Reshaping a nanobody against RaiA

A lone aromatic residue, a phenylalanine, stands among the charged side chains of this site on RaiA, the ribosome-associated translation inhibitor from Alphaproteobacteria. It lies on a set of strands beside an arginine-rich helix.

Target sequence: MQVRVSGKRMEIGGALPQRVRLQVQSAIEKYFDGGAHVSVVFSREGTFLRADCMVHLDSGIVLKAAGDGNDAYRAFDEALQRMEKRVRRYMRRLKGHHDRGRPPKGALS

Starting nanobody: QVQLVESGGGLVQAGGSLRLSCAASGFEDNDYSVYWYRQAPGKEREWVAAINSDSSRIEYADSVKGRFTISRDNAKNTVYLQMNSLKPEDTAVYYCYVSYAEDYWGQGTQVTVSA

Folding the sequences together gives this model.
């Protein structure tokens, strides 16, 4: 799973990028068969930080979640928790009782 | 269909109060932060206030601290911005914003504060 970490008008350094990559892999890679690209963008809003997480599926579907907090780890933790919920909801829709088509490319059962 | 609708704007004298509402519909849950932004004529849009999903984290821009209060009623899917002690420099179009599956912006509500 490809994971890109960047800052919008802020420096991203230290252990943050590696931690984000590991946590994204741990939390959501199991739902996708290597057919997803993830970006996490950090930015500052007033006195707190914001993390925007986007998952691009090979099917063309994009899942997005954001989080905020007083440091980057808190902002990312909230964004990732929200992303995992949205991934689970997306996966439930693919398994929906009325949908007999093939799952979208890049989705895991 | 996801929709954000602001209301409660209007004309008010300096020192007065207004309460803005941001009504959300079409979201599958309430697990998102809501942000208020404003844009005055000829100026860049600026952030005003934010509230997370359970109201446990609330933030304000320095220019509105102590005068504005953001609150949230998840049973009504509505976020409020109580604006007290209004000043002419608070004149702007006020927008609510959510980043959920996509970026969602309301159409905005005009607030005009006269001297």
């Amino acid at each position: 799973m490809q994971v890109r970490v960047s800052g919008k008008r802020m420096e991203i350094g230290g252990a943050l990028p590696q931690r984000v990559r590991l946590q994204v892999q741990s939390a959501i890679e199991k739902y996708f068969d290597g057919g997803a690209h993830v970006s996490v963008v950090f930015s500052r809003e007033g006195t707190f930080l914001r993390a925007d997480c986007m998952v691009h599926l090979d099917s063309g579907i994009v899942l997005k979640a954001a989080g905020d907090g007083n440091d980057a780890y808190r902002a990312f933790d909230e964004a990732l928790q929200r992303m995992e919920k949205r991934v689970r909801r997306y996966m439930r829709r693919l398994k929906g009782h009325h949908d007999r088509g093939r799952p979208p490319k890049g989705a895991l059962s | 269909q996801v929709q954000l609708v602001e209301s409660g704007g209007g004309l008010v004298q300096a020192g007065g109060s207004l309460r803005l509402s941001c009504a959300a519909s079409g979201f599958e849950d309430n697990d998102y932060s809501v942000y208020w932004y404003r844009q005055a004529p000829g100026k860049e849009r600026e952030w005003v206030a934010a509230i997370n999903s359970d109201s446990s984290r609330i933030e304000y821009a320095d220019s509105v601290k102590g005068r504005f209060t953001i609150s949230r009623d998840n049973a009504k899917n509505t976020v409020y911005l109580q604006m007290n002690s209004l000043k002419p420099e608070d004149t702007a179009v006020y927008y609510c914003y959510v980043s959920y599956a996509e970026d969602y912006w309301g159409q905005g509500t005009q607030v005009t504060v006269s001297a």

All structures and outcomes here are computed rather than measured, so each statement about binding is a prediction from a modelled interface. Residues are numbered sequentially along each chain, without an antibody scheme, and belong to the binder unless assigned to the target. Each step mutates the current lead, initially the starting nanobody, and is compared with it.

1. What does Asp31→Val do in CDR1, where the aspartate forms salt bridges with target Arg82 and Lys85? The variant is predicted to bind much more weakly, and no reliable pose emerges. Valine has no charge to offer these basic helix residues, which probably explains the loss.

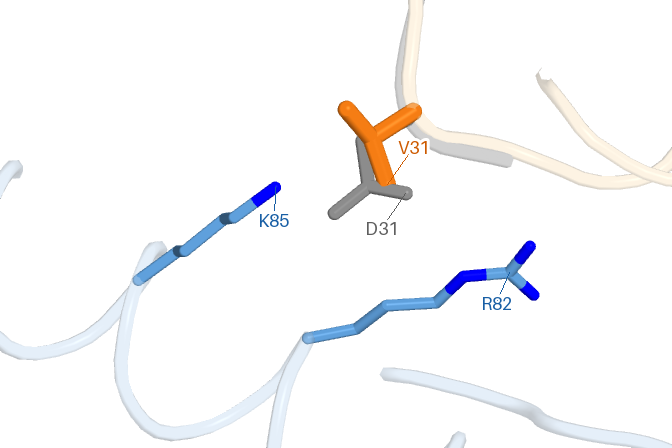
Asp31→Val is overlaid on the earlier pose, with the old side chain gray, the new one orange, and target Arg82 and Lys85 blue. These views use one predicted model apiece and draw its polar contacts as dashes; the discussion ignores those that don't recur across predictions.

2. How does Ser33→His fare, replacing a CDR1 serine that hydrogen-bonds to target Asp68 and Arg82? Predicted binding is greatly reduced, leaving the binder's placement uncertain. A ring may be too large for a spot where a small hydroxyl links strand and helix.

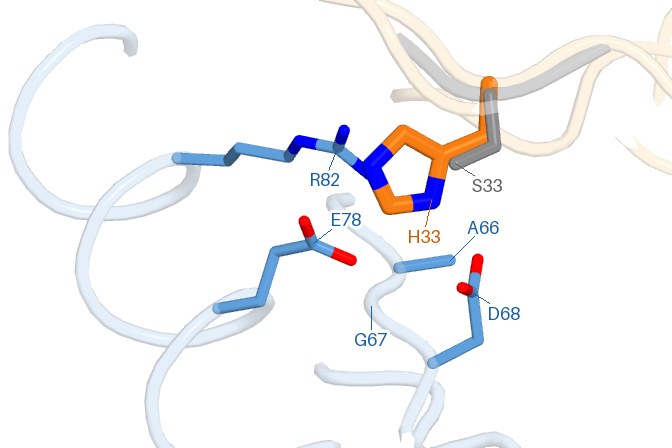
Ser33→His is shown with target Asp68, Glu78 and Arg82.

3. What if Asp31→Trp replaces the aspartate that pairs with target Arg82 and Lys85 and rests against the arginine? The modelled interaction gets far weaker, with no dependable pose. Tryptophan can stack on arginine, but here that seems no substitute for a negative charge.

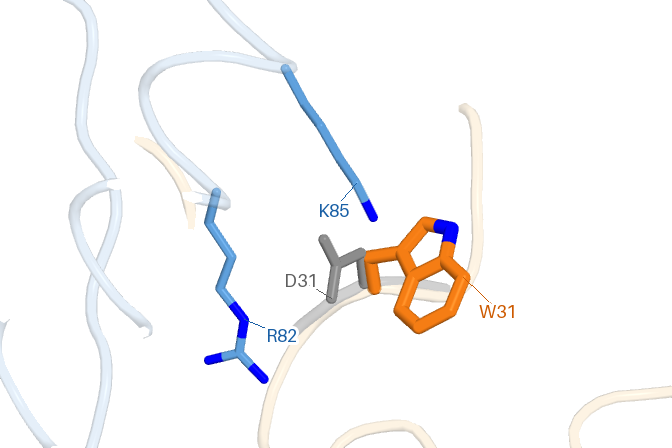
Asp31→Trp is overlaid on the earlier pose beside target Arg82 and Lys85.

4. What follows from Glu59→Lys, a charge reversal at a CDR2 residue lying against target Phe48? Predicted binding is essentially unchanged, and the mutation is not kept. Lysine retains that contact and hydrogen-bonds to target Asn70, while binder Tyr37 now meets target Glu45. The sign of the charge appears to matter little here.

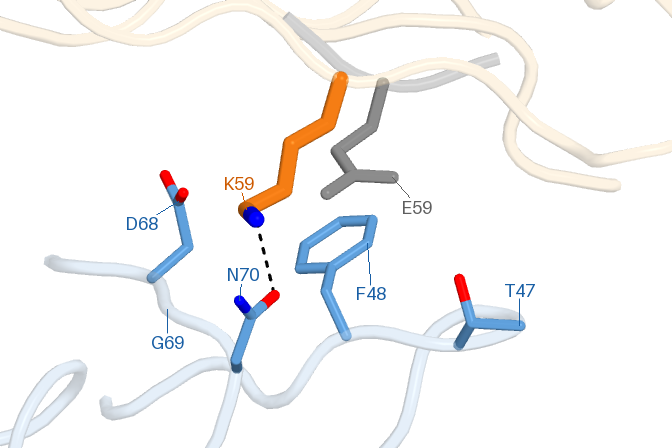
Glu59→Lys appears with target Thr47, Phe48 and Asn70.

5. How do Tyr97→Phe and Asp103→Met act together in CDR3, where the tyrosine touches and hydrogen-bonds to target Arg50 and the aspartate pairs with target Lys64? This variant is predicted to bind more weakly, and its contacts cannot be assigned. Losing the hydroxyl, the carboxylate or both could be responsible.

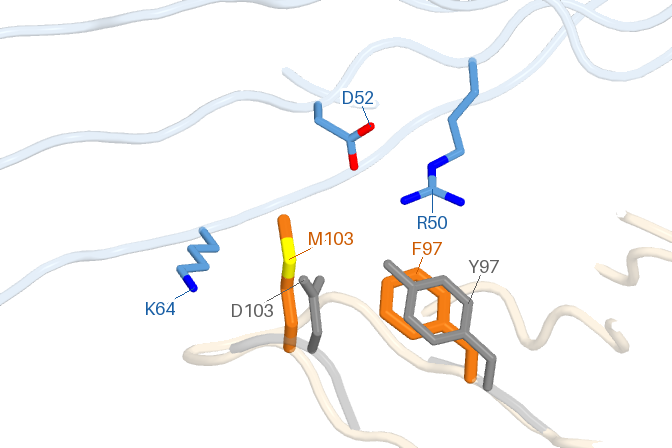
Tyr97→Phe and Asp103→Met are drawn with target Arg50, Asp52 and Lys64.

6. What happens with Ser33→Arg, at the serine bonded to target Asp68 and Arg82? The mutation is predicted to be severely damaging, and no settled pose results. Although arginine could pair with the target aspartate, it is probably too bulky, like histidine, and may also repel the target arginine.

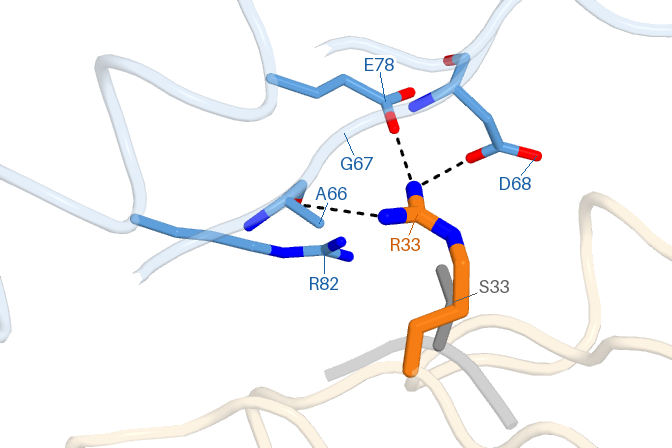
Ser33→Arg is shown among target Asp68, Glu78 and Arg82.

7. What comes of combining Glu28→Gln, Ser33→Trp, Ala50→Val and Ser99→Asn? Glu28 pairs with target Arg89 and Arg93, Ser33 bonds to target Asp68 and Arg82, Ala50 meets target Phe48, and Ser99 only grazes the strands. Predicted binding is sharply reduced, with no trustworthy pose. Crowding at position 33 would fit the earlier steps, but no single mutation can be blamed.

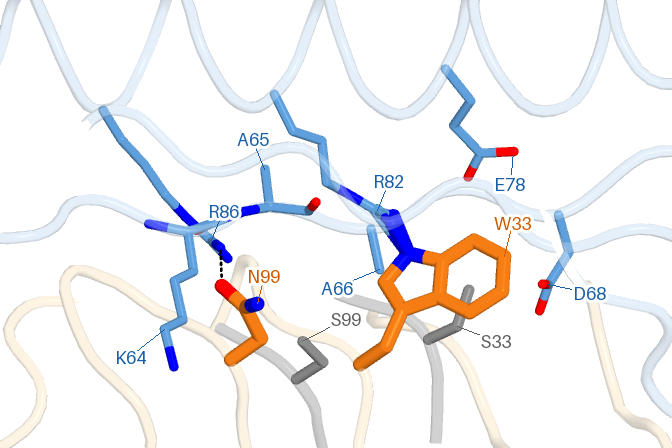
Ser99→Asn and Ser33→Trp appear with target Lys64, Ala66, Asp68 and Arg82.

8. What does Arg57→Tyr do in CDR2, where arginine lies over target Asp68 and Gly69 and forms salt bridges with target Asp68 and Glu78? The variant is predicted to bind more tightly and becomes the current lead. Tyrosine covers target Phe48, Asp68 and Gly69 and hydrogen-bonds to the glycine's backbone, while binder Tyr35 gains packing against target Asp68. A flat ring seems to suit this patch well enough to outweigh the lost salt bridges.

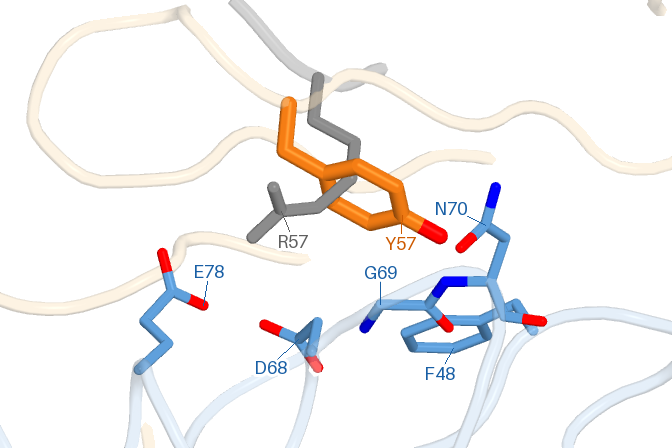
Arg57→Tyr is drawn with target Phe48, Asp68, Gly69 and Glu78.

9. How does Asp103→Arg fare, reversing the charge that pairs with target Lys64? The modelled interaction becomes much weaker, and the binder finds no clear placement. In this background, arginine may have no room to reach an acidic partner, leaving it near target Lys64 and Arg50.

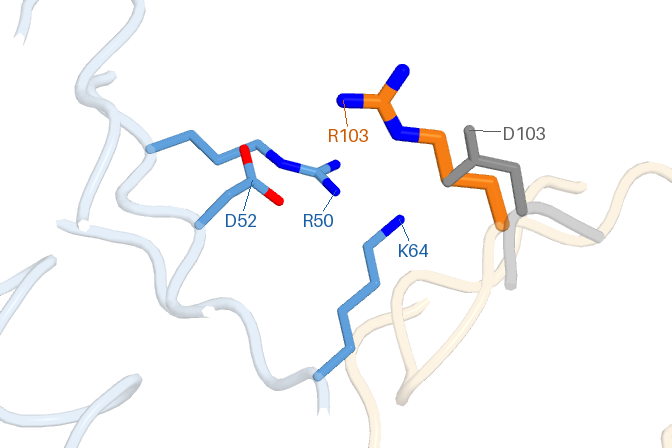
Asp103→Arg is overlaid on the earlier pose beside target Arg50, Asp52 and Lys64.

10. What is the effect of Tyr100→His, at a CDR3 ring resting on target Arg86? Predicted binding is greatly reduced, and there is no reliable pose to inspect. The smaller ring may cover the arginine less well in this arrangement of the loop.

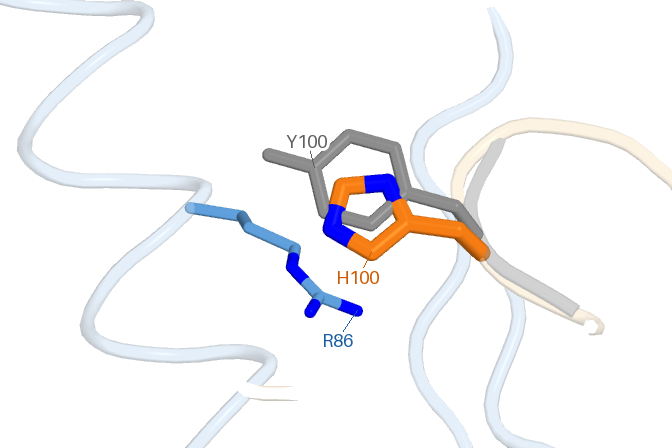
Tyr100→His is shown beside target Arg86.

11. What about Tyr35→Gln in CDR1, where tyrosine contacts target Phe48, Arg50 and Asp68 and hydrogen-bonds to the last? This is predicted to be highly damaging, leaving the pose unresolved. A flexible polar amide is probably a poor replacement for nonpolar surface beside the target's phenylalanine.

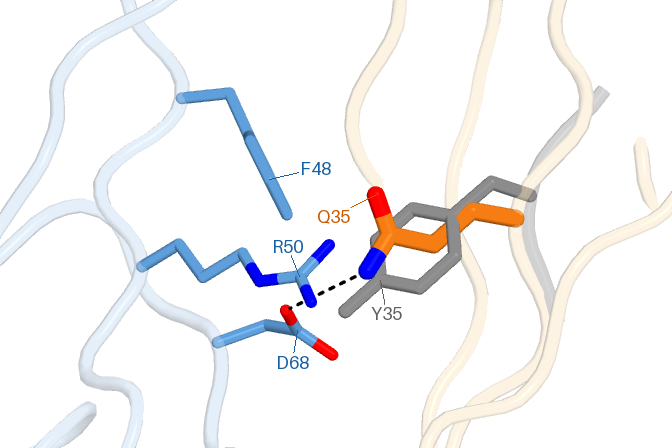
Tyr35→Gln appears with target Phe48, Arg50 and Asp68.

12. How do Glu28→Trp and Asn52→His combine, when the CDR1 glutamate pairs with target Arg89 and the CDR2 asparagine only brushes target Glu78 and Arg82? The variant is predicted to bind far more weakly, without a well-defined pose. The lost salt bridge or added bulk at either position might account for it.

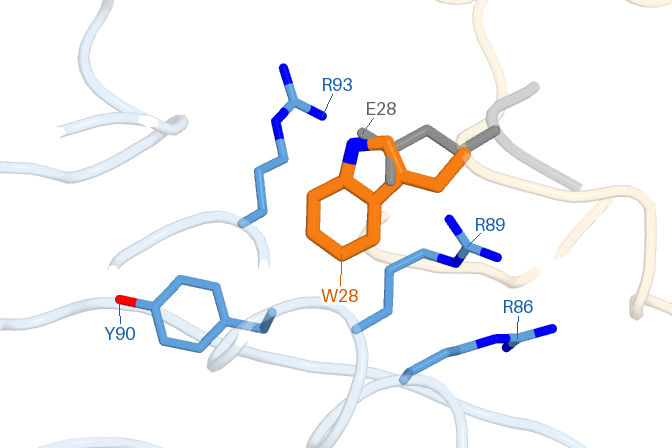
Glu28→Trp is drawn with target Arg86, Arg89, Tyr90 and Arg93.

13. What does Ala50→Ile do at the CDR2 position whose methyl group touches target Phe48? The modelled interaction gets much stronger, making this the current lead. Isoleucine reaches both Phe48 and Asp68 of the target; elsewhere, binder Trp47 meets target Gly46 and binder Ser53 hydrogen-bonds to target Arg82. The larger hydrophobic side chain likely fills space that alanine leaves empty.

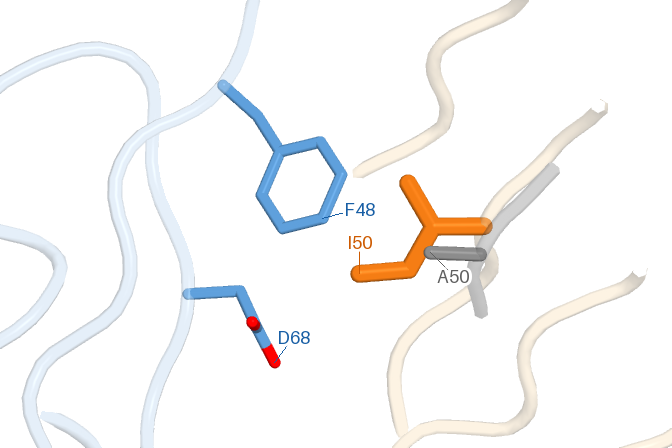
Ala50→Ile is shown with target Phe48 and Asp68.

14. What follows from Tyr35→Glu with Ile50→Val, when both old residues lie against target Phe48 and Asp68 and the tyrosine hydrogen-bonds to that aspartate? Predicted binding is heavily reduced. Both new residues still touch target Phe48, and Glu35 pairs with target Arg50, but it also sits near the like charge of target Asp68. Val50 no longer reaches that aspartate, and Ser53 loses its bond to target Arg82. Repulsion and looser packing may both contribute.

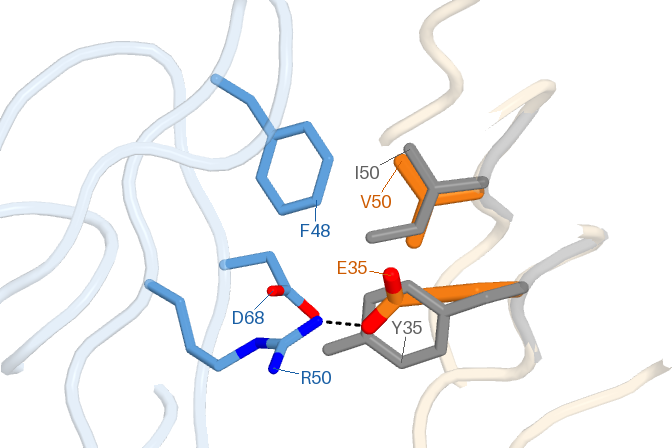
Tyr35→Glu and Ile50→Val appear with target Phe48, Arg50 and Asp68.

15. What happens when Tyr35→Val accompanies Asp103→Arg, replacing the tyrosine on target Phe48 and Asp68 and the aspartate paired with target Lys64? The pair is predicted to be advantageous, and both mutations carry forward. The pose shifts, with Val35 still against target Phe48. Arg103 forms salt bridges with target Asp52 and Asp68, hydrogen-bonds to the backbone of target Ala51 and Gly67, and lies against target Ala66 and, despite their like charges, Arg50. Some contacts go, including the bond from Ser33 to target Asp68. Since the same arginine is predicted to be damaging in step 9, shrinking residue 35 plausibly opens room for it, although Ile50 is also new since then.

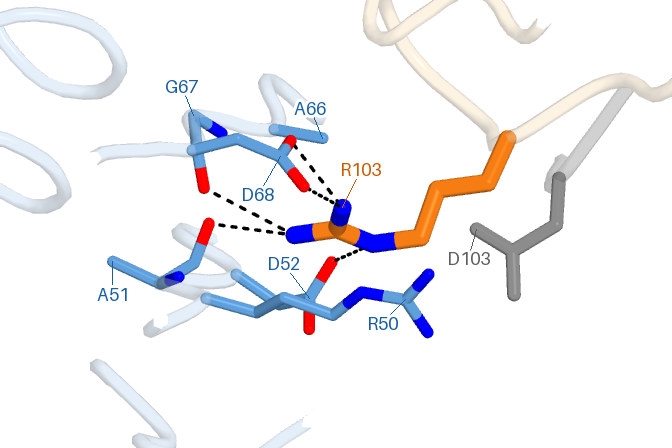
Asp103→Arg is shown with target Arg50, Asp52 and Asp68, the old binder overlaid on the new pose.

16. How do Ser53→Asp, Ser55→Gly, Tyr97→Ser and Tyr100→His fare together? Ser53 skims target Lys85, Ser55 has no lasting contact, Tyr97 touches and hydrogen-bonds to target Arg50 and Asp68, and Tyr100 shares a backbone hydrogen bond with target Ala66. Predicted binding is improved, and all four enter the current lead. Asp53 forms a salt bridge with target Lys85, His100 keeps the backbone bond and rests on target Arg86, and neither Gly55 nor Ser97 steadily touches the target. The new charge pair may help, but its share is not isolated. Histidine's contrast with step 10 could reflect the shifted pose or its companion mutations.

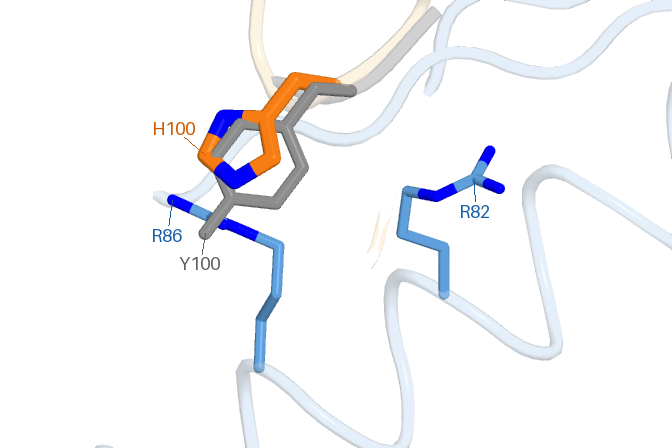
Tyr100→His is drawn with target Arg82 and Arg86.

17. What does Asp31→Gln do, now that the aspartate pairs with target Arg82, Lys85 and Arg89? The modelled interaction gets far weaker, so the aspartate stays. Glutamine merely lies against target Lys85, while Asp53 trades that lysine for target Arg82 and comes near the like charge of target Glu78. As with valine and tryptophan, the missing negative charge is the likely cause.

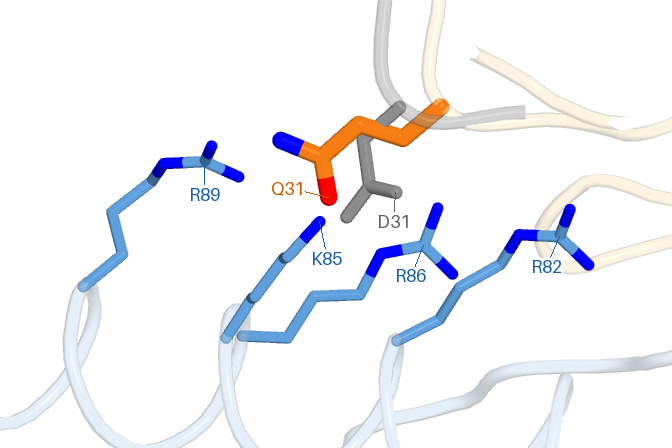
Asp31→Gln appears with target Arg82, Lys85, Arg86 and Arg89.

The best design overall comes from step 16 and is predicted to bind much more tightly than the start, with a confidently modelled interface. It carries Tyr35→Val, Ala50→Ile, Ser53→Asp, Ser55→Gly, Arg57→Tyr, Tyr97→Ser, Tyr100→His and Asp103→Arg.

Final sequence: QVQLVESGGGLVQAGGSLRLSCAASGFEDNDYSVVWYRQAPGKEREWVAIINDDGSYIEYADSVKGRFTISRDNAKNTVYLQMNSLKPEDTAVYYCSVSHAERYWGQGTQVTVSA

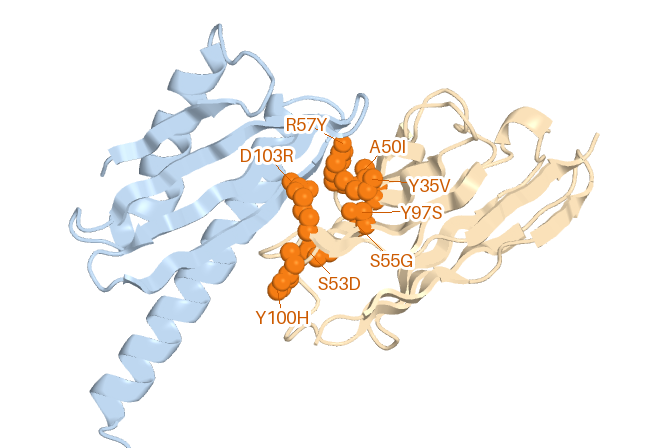
The final complex shows the target in pale blue and the binder in pale orange, with side chains that differ from the start as orange spheres.

What does this target want from a binder? Along its basic helix, the predictions favor acidic partners, above all Asp31 facing target Arg82, Lys85 and Arg89, with Asp29 and Asp53 alongside. They also favor a small serine at 33. Around target Phe48 they favor nonpolar packing, from isoleucine at 50 together with Val35 and Trp47, and a tyrosine at 57 over target Gly69.

On the strands, the predictions favor Arg103 reaching target Asp52 and Asp68, though only as tested with valine at 35. Histidine at 100 likewise depends on its setting. They disfavor neutral residues at 31, bulk at 33 and glutamine, or probably glutamate, at 35. A mutation predicted to be damaging alone can still belong to a favored combination once its neighbors change.